A minibinder against a Geminocystaceae phosphoribosyltransferase

Our starting design is a 68-residue minibinder that lays two helices against its target, a phosphoribosyltransferase from Geminocystaceae. The target sequence may represent just one domain of the protein.

Target: MEKNQEKQLVCGWEEFWGCCETVAQAMINNHQSYTQAIAIVRGGYYLGDYLSRRFQIPLGVIATKSYSESNHQQEELIIGELSWVQKPYGKILLVDDLVDTGITLKAIKNKLIQEYEVEVDTAVIWQKSHAQFQPDYYHSVTPSDCWIIQPFEI

Starting design: HARRERLSRRERRQIQREIDALIERIHSLNERLAQTPPGSAEAERIERRLREALKALIARFRVLLDSQ

Co-folded model of the target and the binder:
């Protein structure tokens, strides 16, 4: 008598902003400051914008593309040239909405460090329990089989 | 308030399409930049266009966010 049913977490705007503030409080409690927030769009934009306004630091964005997303063949991320509104320097806050495996977040972090000789901390709202790369800041860990529906996706 | 603060569903979808187009343009510009000699005049033009597209993308996202 088994049901094969995926769990869902539906996150509305009120809850979403509350999660963002939890992440911000963790940074305050850790006495960290940053020269710039860089959001991995599309999903990372809203947390990035929140933290940028909360700490009054510039906001940049990075867009990434995966060649392997068609037809479930493979999930390989190809990271092209990074582009910026303000050149990265000092300590950067790299932001995404969620870490699944963490491959993307880790790869972009390493590329920033290598190309610009910056320090990079990472922040997300949700981390999947199977993630191989752990962000420096997060709101919560979710089960691997949990599907998160965010307010900007509705 | 006397003015509408929320976007219609059609207006939100239009802004989302503009965001999609900007993201695709950023990908295309980055691919071109990767194939362009560093420091060349063409590389500088691409970098300026990238900065413009990134600023426009942030502006489009902010319209969407501020209308929530």
């Amino acid at each position: 008598m088994e049901k094969n049913q995926e769990k869902q977490l539906v996150c509305g705007w009120e809850e979403f902003w509350g999660c963002c503030e939890t992440v911000a409080q963790a940074m305050i409690n850790n006495h960290q400051s940053y020269t710039q927030a860089i959001a991995i769009v599309r999903g990372g934009y809203y947390l990035g914008d929140y933290l940028s306004r909360r700490f009054q630091i510039p906001l940049g964005v990075i867009a990434t593309k995966s060649y392997s997303e068609s037809n479930h063949q493979q999930e390989e991320l190809i990271i092209g040239e990074l582009s910026w509104v303000q050149k990265p320097y000092g300590k950067i806050l790299l932001v995404d909405d969620l870490v699944d495996t963490g491959i993307t977040l880790k790869a972009i972090k390493n590329k920033l460090i290598q190309e610009y000789e910056v320090e990079v901390d990472t922040a997300v709202i949700w981390q999947k329990s199977h993630a191989q790369f752990q962000p420096d800041y997060y709101h919560s860990v979710t089960p691997s089989d949990c599907w998160i529906i965010q307010p900007f996706e509705i | 308030h006397a003015r509408r603060e929320r976007l219609s569903r059609r207006e939100r979808r239009q802004i989302q399409r503009e965001i999609d187009a900007l993201i695709e343009r950023i990908h295309s510009l980055n691919e071109r930049l990767a194939q362009t000699p560093p420091g060349s005049a063409e590389a500088e033009r691409i970098e300026r266009r990238l900065r413009e597209a990134l600023k426009a993308l942030i502006a489009r996202f902010r319209v969407l966010l501020d209308s929530q």

Along the binder's first helix, Asp20 forms a salt bridge with target Arg42, His27 rests against target Thr64 and Lys65, and Asn30 hydrogen-bonds to the backbone of target Glu81. The second helix presents a hydrophobic stripe of Leu50, Leu54, Ile58, Phe61 and Leu65, with the charged Arg62 and Asp66 beside it. Every structure and every change in binding here is computed, not measured.

With R12F, is binding to the target tightened or loosened? Prediction: loosened, by the look of it. Binder Arg12, on the first helix, has no lasting contact with the target, yet the mutant cannot be placed on the target with confidence. The contacts do not explain this result.

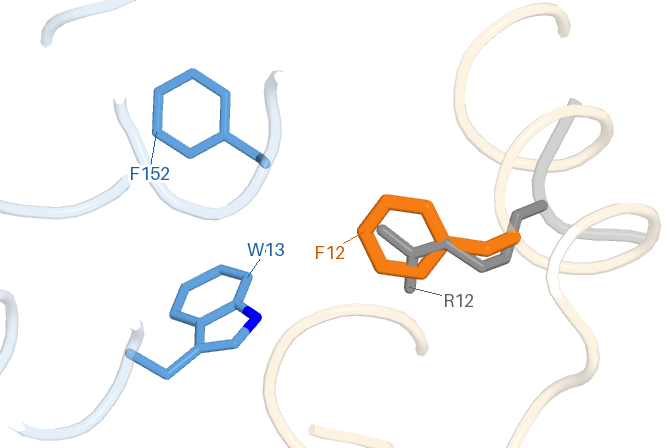
R12F beside target Trp13 and Phe152, with the old side chain in gray, the new one in orange and target residues in blue. Here and below, any dashes link polar atoms that lie close in one sampled model; the text goes by what most predictions agree on, which may be fewer bonds.

Would swapping the starting design for the R62Y mutant improve our hit? Prediction: no, a large setback. On the second helix, binder Arg62 hydrogen-bonds to target Tyr45 and pairs with target Asp49, although it also lies near the like charge of target Arg53. With tyrosine there, no reliable bound arrangement emerges. A neutral ring cannot form the salt bridge, which probably matters more than any relief from repulsion.

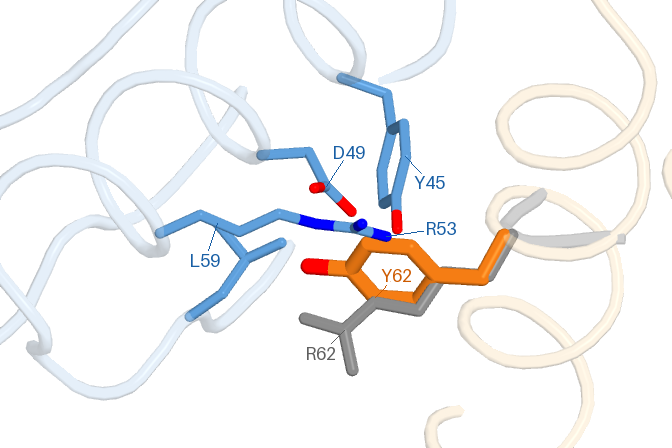
R62Y, overlaid on the earlier design's pose, with target Tyr45, Asp49, Arg53 and Leu59.

Does I19L/I58V improve binding to the target? Prediction: no, it makes binding far worse. Binder Ile19, on the first helix, only grazes target Arg42, while Ile58, on the second, sits against target Val61. How the mutant would dock is uncertain. Valine is one carbon smaller than isoleucine and may leave a gap in the hydrophobic stripe, but we cannot separate the two replacements.

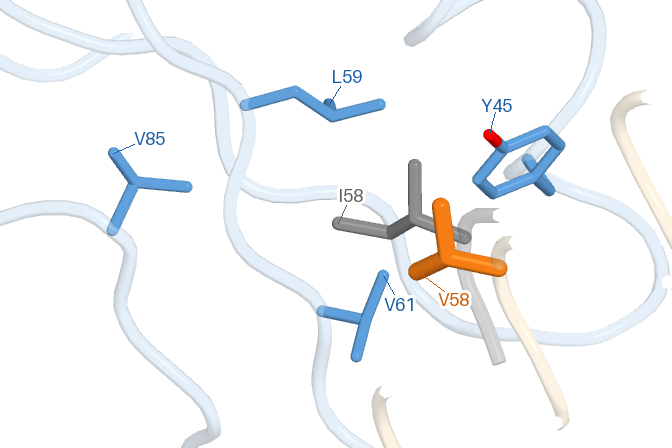
I58V with target Tyr45, Leu59, Val61 and Val85.

Does the I58D/Q68T mutant lose affinity for the target? Prediction: yes, a great deal. Before the change, binder Ile58 covers target Val61, and Gln68, at the binder's tail, leans on target Trp13 and hydrogen-bonds to it. Afterward there is no convincing complex. Burying a charged aspartate against a nonpolar surface is a likely cost, though the tail replacement may contribute.

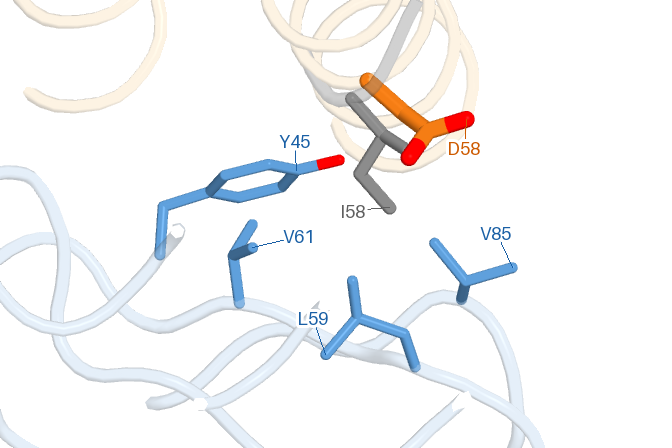
I58D, overlaid on the earlier design's pose, with target Tyr45, Leu59, Val61 and Val85.

True or false: I23V would cost the binder some of its binding. Prediction: true, and the loss is large. Binder Ile23, on the first helix, only brushes target Arg42 and Ala63, yet removing one carbon leaves the binder without a dependable position on the target. Such light contacts do not account for so large an effect.

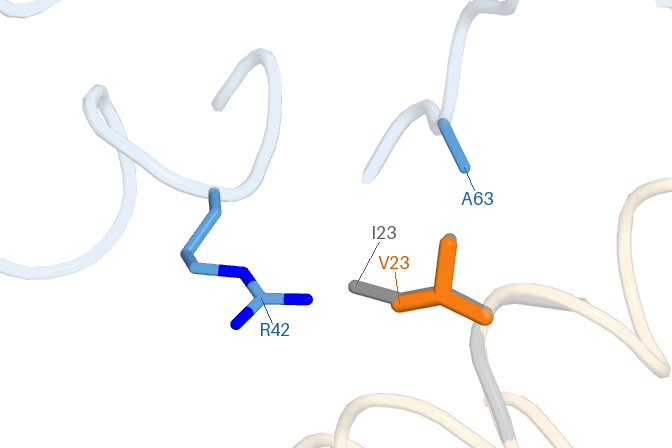
I23V, superimposed on the earlier design's pose, with target Arg42 and Ala63.

Does F61E weaken or strengthen the association with the target? Prediction: it weakens it greatly. Binder Phe61, on the second helix, nestles among target Val41, Arg42, Tyr45 and Tyr46, and the mutant finds no clear fit. Glutamate might seem a partner for that arginine, but the site is largely aromatic and nonpolar, and probably suits a broad ring better than a charge that must shed its water.

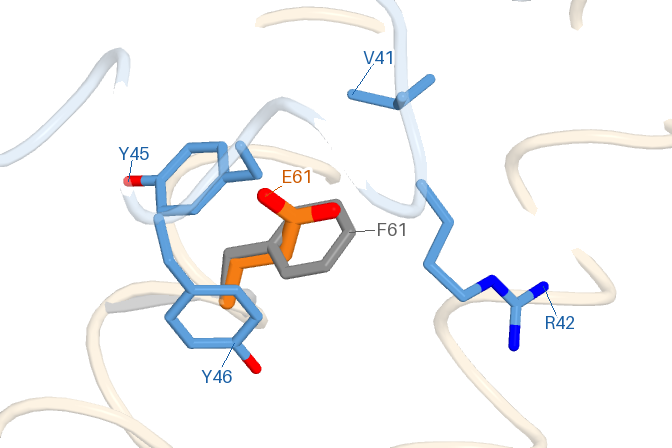
F61E, superimposed on the earlier design's pose, with target Val41, Arg42, Tyr45 and Tyr46.

With L54R/F61H, is binding tightened or loosened? Prediction: loosened, and by a lot. Binder Leu54 lies against target Val61, Ser83 and Trp84, so this mutant alters that patch along with the Phe61 site, and its placement is unreliable. Arginine brings a charge and histidine a smaller, more polar ring. Either could spoil the hydrophobic stripe.

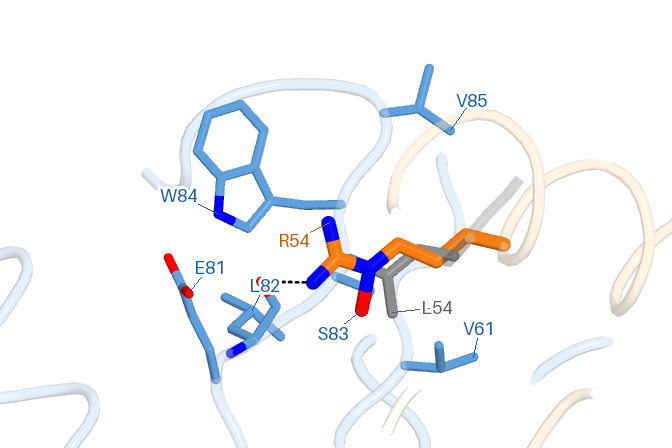
L54R with target Val61 and the stretch from Glu81 to Val85.

Would trading the starting design for L54M/L65F improve our hit? Prediction: no, a severe setback. Binder Leu65, near the end of the second helix, touches target Trp17, Tyr46 and Asp49, while Leu54 occupies the patch by target Trp84. Both replacements stay hydrophobic, yet no trustworthy complex results. Shape seems to matter at one or both sites.

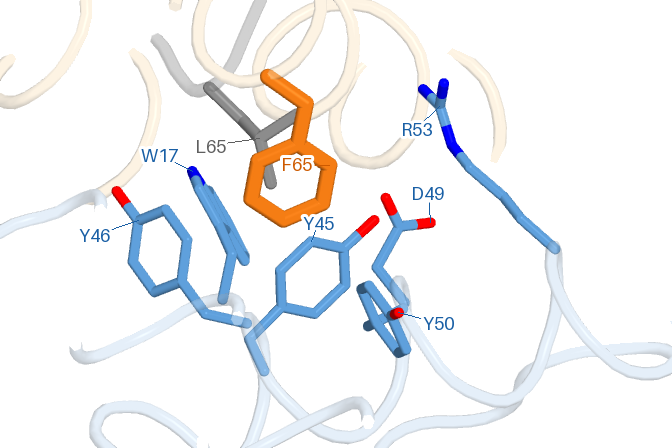
L65F with target Trp17, Tyr45, Tyr46, Asp49, Tyr50 and Arg53.

Does Q16K improve binding to the target? Prediction: yes. Binder Gln16, on the first helix, skims target Phe152, and lysine makes similarly light contact with both Phe152 and Ile154. Its positive charge may suit this end of the target chain, which includes Glu153, although no salt bridge is seen. Q16K is carried forward, and this mutant becomes the best design so far.

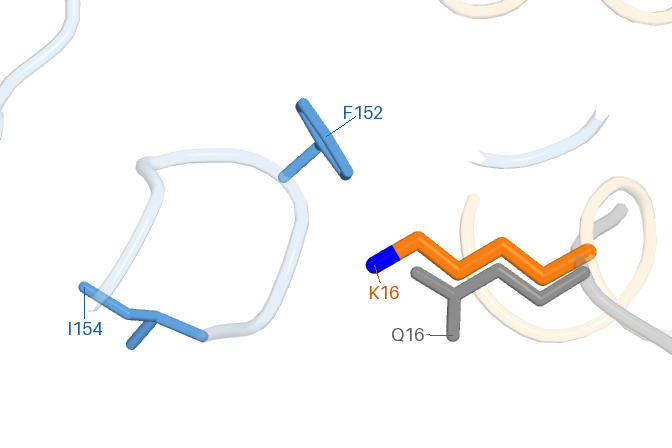
Q16K with target Phe152 and Ile154.

Does adding H27D/Q68I lose affinity for the target? Prediction: yes, affinity is lost. Binder His27 lies across target Ala63, Thr64 and Lys65, whereas aspartate scarcely reaches the last two. At the tail, Ile68 still touches target Trp13 but gives up the hydrogen bond. New contacts appear elsewhere, from binder Asn30, Glu31 and Leu57 to target Ser83, Lys65 and Val41 respectively, but they apparently do not compensate. Either replacement could be responsible.

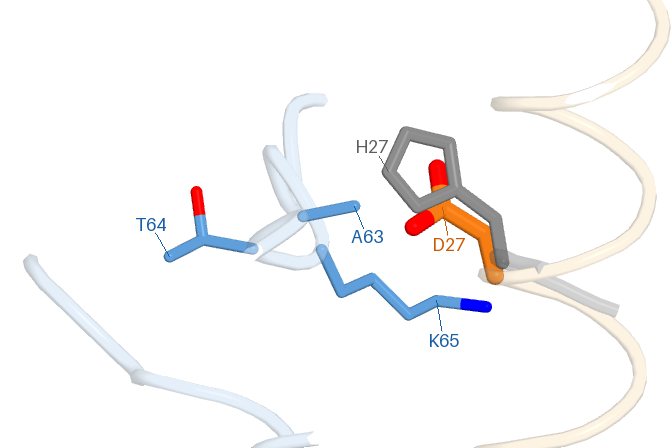
H27D with target Ala63, Thr64 and Lys65.

True or false: R12F/L54V would cost the best design so far some of its binding. Prediction: true, much is lost. Binder Phe12 gains only glancing contact with target Phe152 and Ile154. Val54 keeps target Val61 and Ser83 but no longer reaches Trp84, and binder Ala34 comes away from target Glu81. The lost packing plausibly outweighs the small addition.

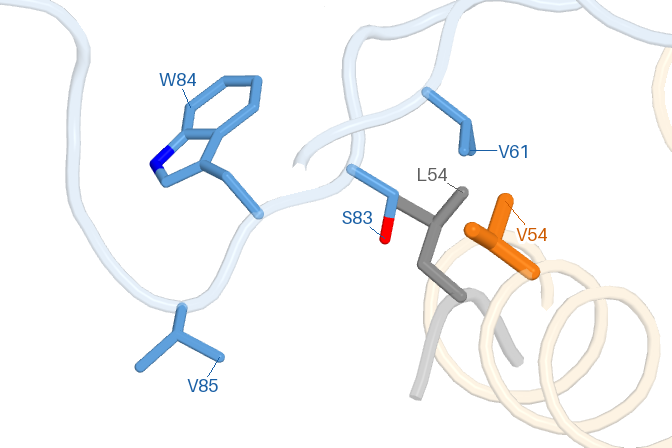
L54V with target Val61, Ser83, Trp84 and Val85.

Does I58M weaken or strengthen the association? Prediction: it weakens it. Binder Met58 keeps the contact with target Val61 and adds Leu59. Elsewhere, binder Lys16 gains a hydrogen bond to the backbone of target Ile154, while Ala34 loses target Glu81. Touching more residues need not mean fitting better, and the branched, less flexible isoleucine may simply match this surface more closely.

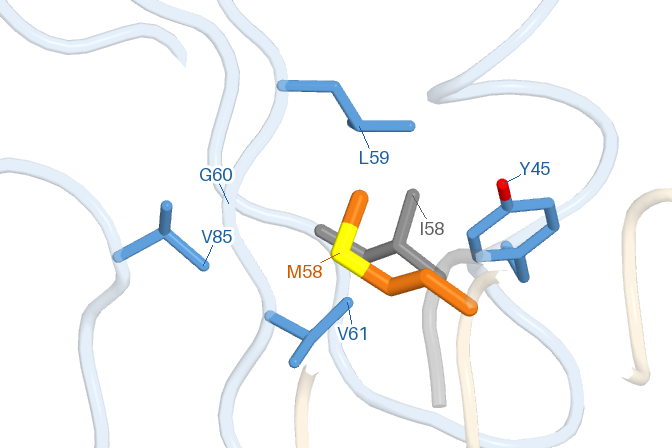
I58M with target Tyr45, Leu59, Gly60, Val61 and Val85.

With L54V alone, is binding tightened or loosened? Prediction: loosened, it appears. The shorter side chain again loses target Trp84. Binder Leu33 takes over from Ala34 against target Glu81, and Glu31 pairs with target Lys65, but leucine's reach seems to be worth more. The predicted loss is milder than with R12F/L54V, suggesting that R12F adds a cost of its own.

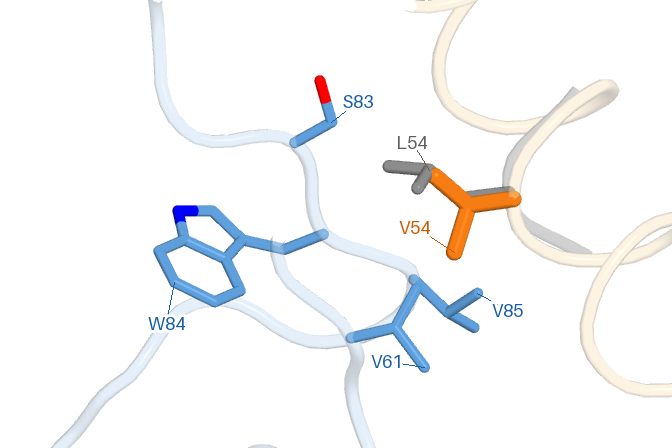
L54V among target Val61, Ser83, Trp84 and Val85.

Would swapping the best design so far for its H27L/F61Y mutant improve our hit? Prediction: yes, an improvement. Binder Leu27 covers target Ala63, Thr64 and Lys65, as histidine does. Tyr61 holds on to target Val41, Tyr45 and Tyr46, though not Arg42. Around them, binder Ile23 settles against target Val41, Asn30 hydrogen-bonds to target Ser83, and Glu31 forms a salt bridge with target Lys65. The first helix may be better seated, but those last two contacts also occur with H27D/Q68I, so they are no guarantee. Neither replacement can be credited alone, and both are carried forward with Q16K.

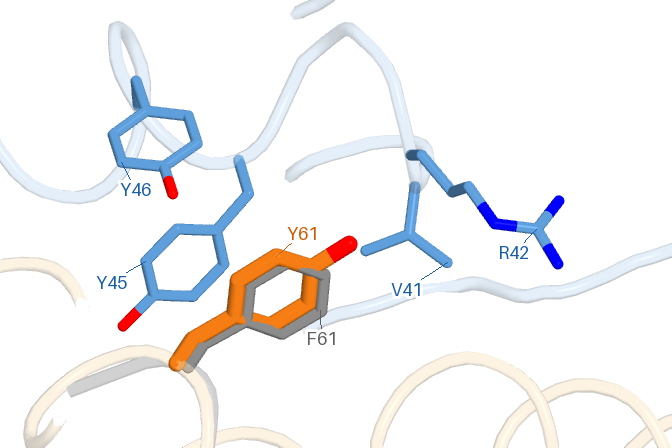
F61Y with target Val41, Arg42, Tyr45 and Tyr46.

Does N30Q/Q68N improve binding to the target? Prediction: yes. Binder Asn30 hydrogen-bonds to target Ser83 and the backbone of Glu81. Glutamine, one carbon longer, keeps those bonds, adds the backbones of target Ala63 and Ser83, and lies along Glu81, Leu82 and Ser83. Binder Asn68, meanwhile, lets go of target Trp13. The wider network at position 30 is the likelier source of the gain, though it is not tested alone. Both replacements are kept.

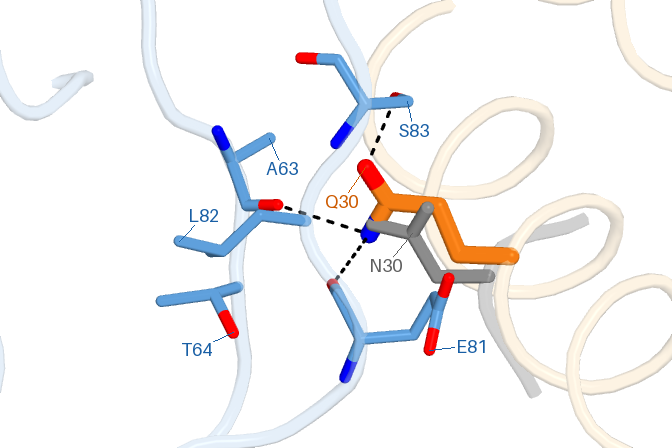
N30Q with target Ala63, Thr64, Glu81, Leu82 and Ser83.

Does E31A/Y61M weaken or strengthen the association? Prediction: it weakens it sharply. Alanine at binder position 31 removes the salt bridge to target Lys65. Met61 still meets target Val41 and Tyr45 and picks up Arg42, but loses Tyr46. The missing charge pair, the missing ring or both could explain the drop.

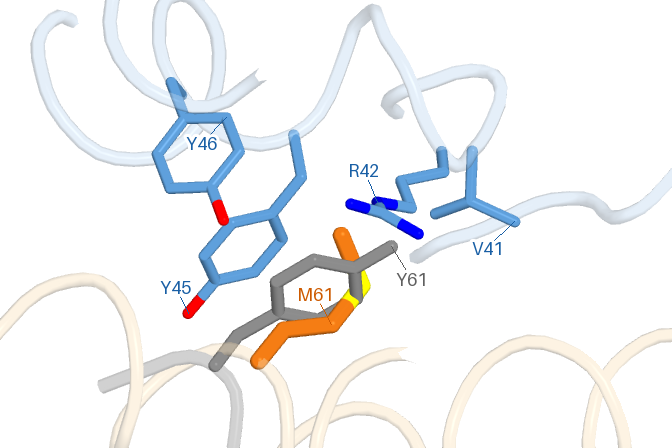
Y61M with target Val41, Arg42, Tyr45 and Tyr46.

The best design overall is Q16K/H27L/N30Q/F61Y/Q68N. Its interface is modelled with confidence, and it is predicted to bind far better than the start.

Final design: HARRERLSRRERRQIKREIDALIERILSLQERLAQTPPGSAEAERIERRLREALKALIARYRVLLDSN

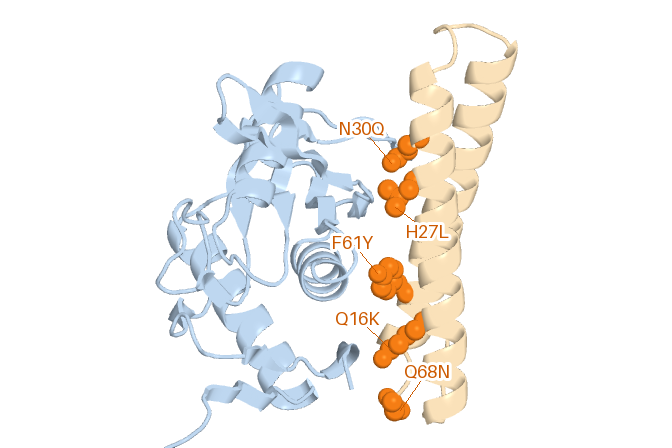
The whole final complex, with the target in pale blue, the binder in pale orange and the side chains that differ from the start as orange spheres.

So what does this target want from a binder? On the second helix, the predictions favor a closely fitted hydrophobic stripe: leucine at 54 to reach target Trp84, isoleucine at 58 against target Val61, a six-membered aromatic ring at 61 beside target Tyr45 and Tyr46, and probably leucine at 65 by target Trp17. Alongside it, they favor binder Arg62 paired with target Asp49. The salt bridge from binder Asp66 to target Arg53 persists but is untested.

On the first helix, the predictions favor lysine at 16 near the end of the target chain and isoleucine at 23. With less certainty, because the evidence comes from paired replacements, they favor leucine at 27, glutamine at 30 to bond with the target's backbone, and glutamate at 31 opposite target Lys65. They argue against putting charges in the hydrophobic stripe, shortening its side chains, using methionine at 58, or replacing binder Arg12 or Arg62 with an aromatic residue.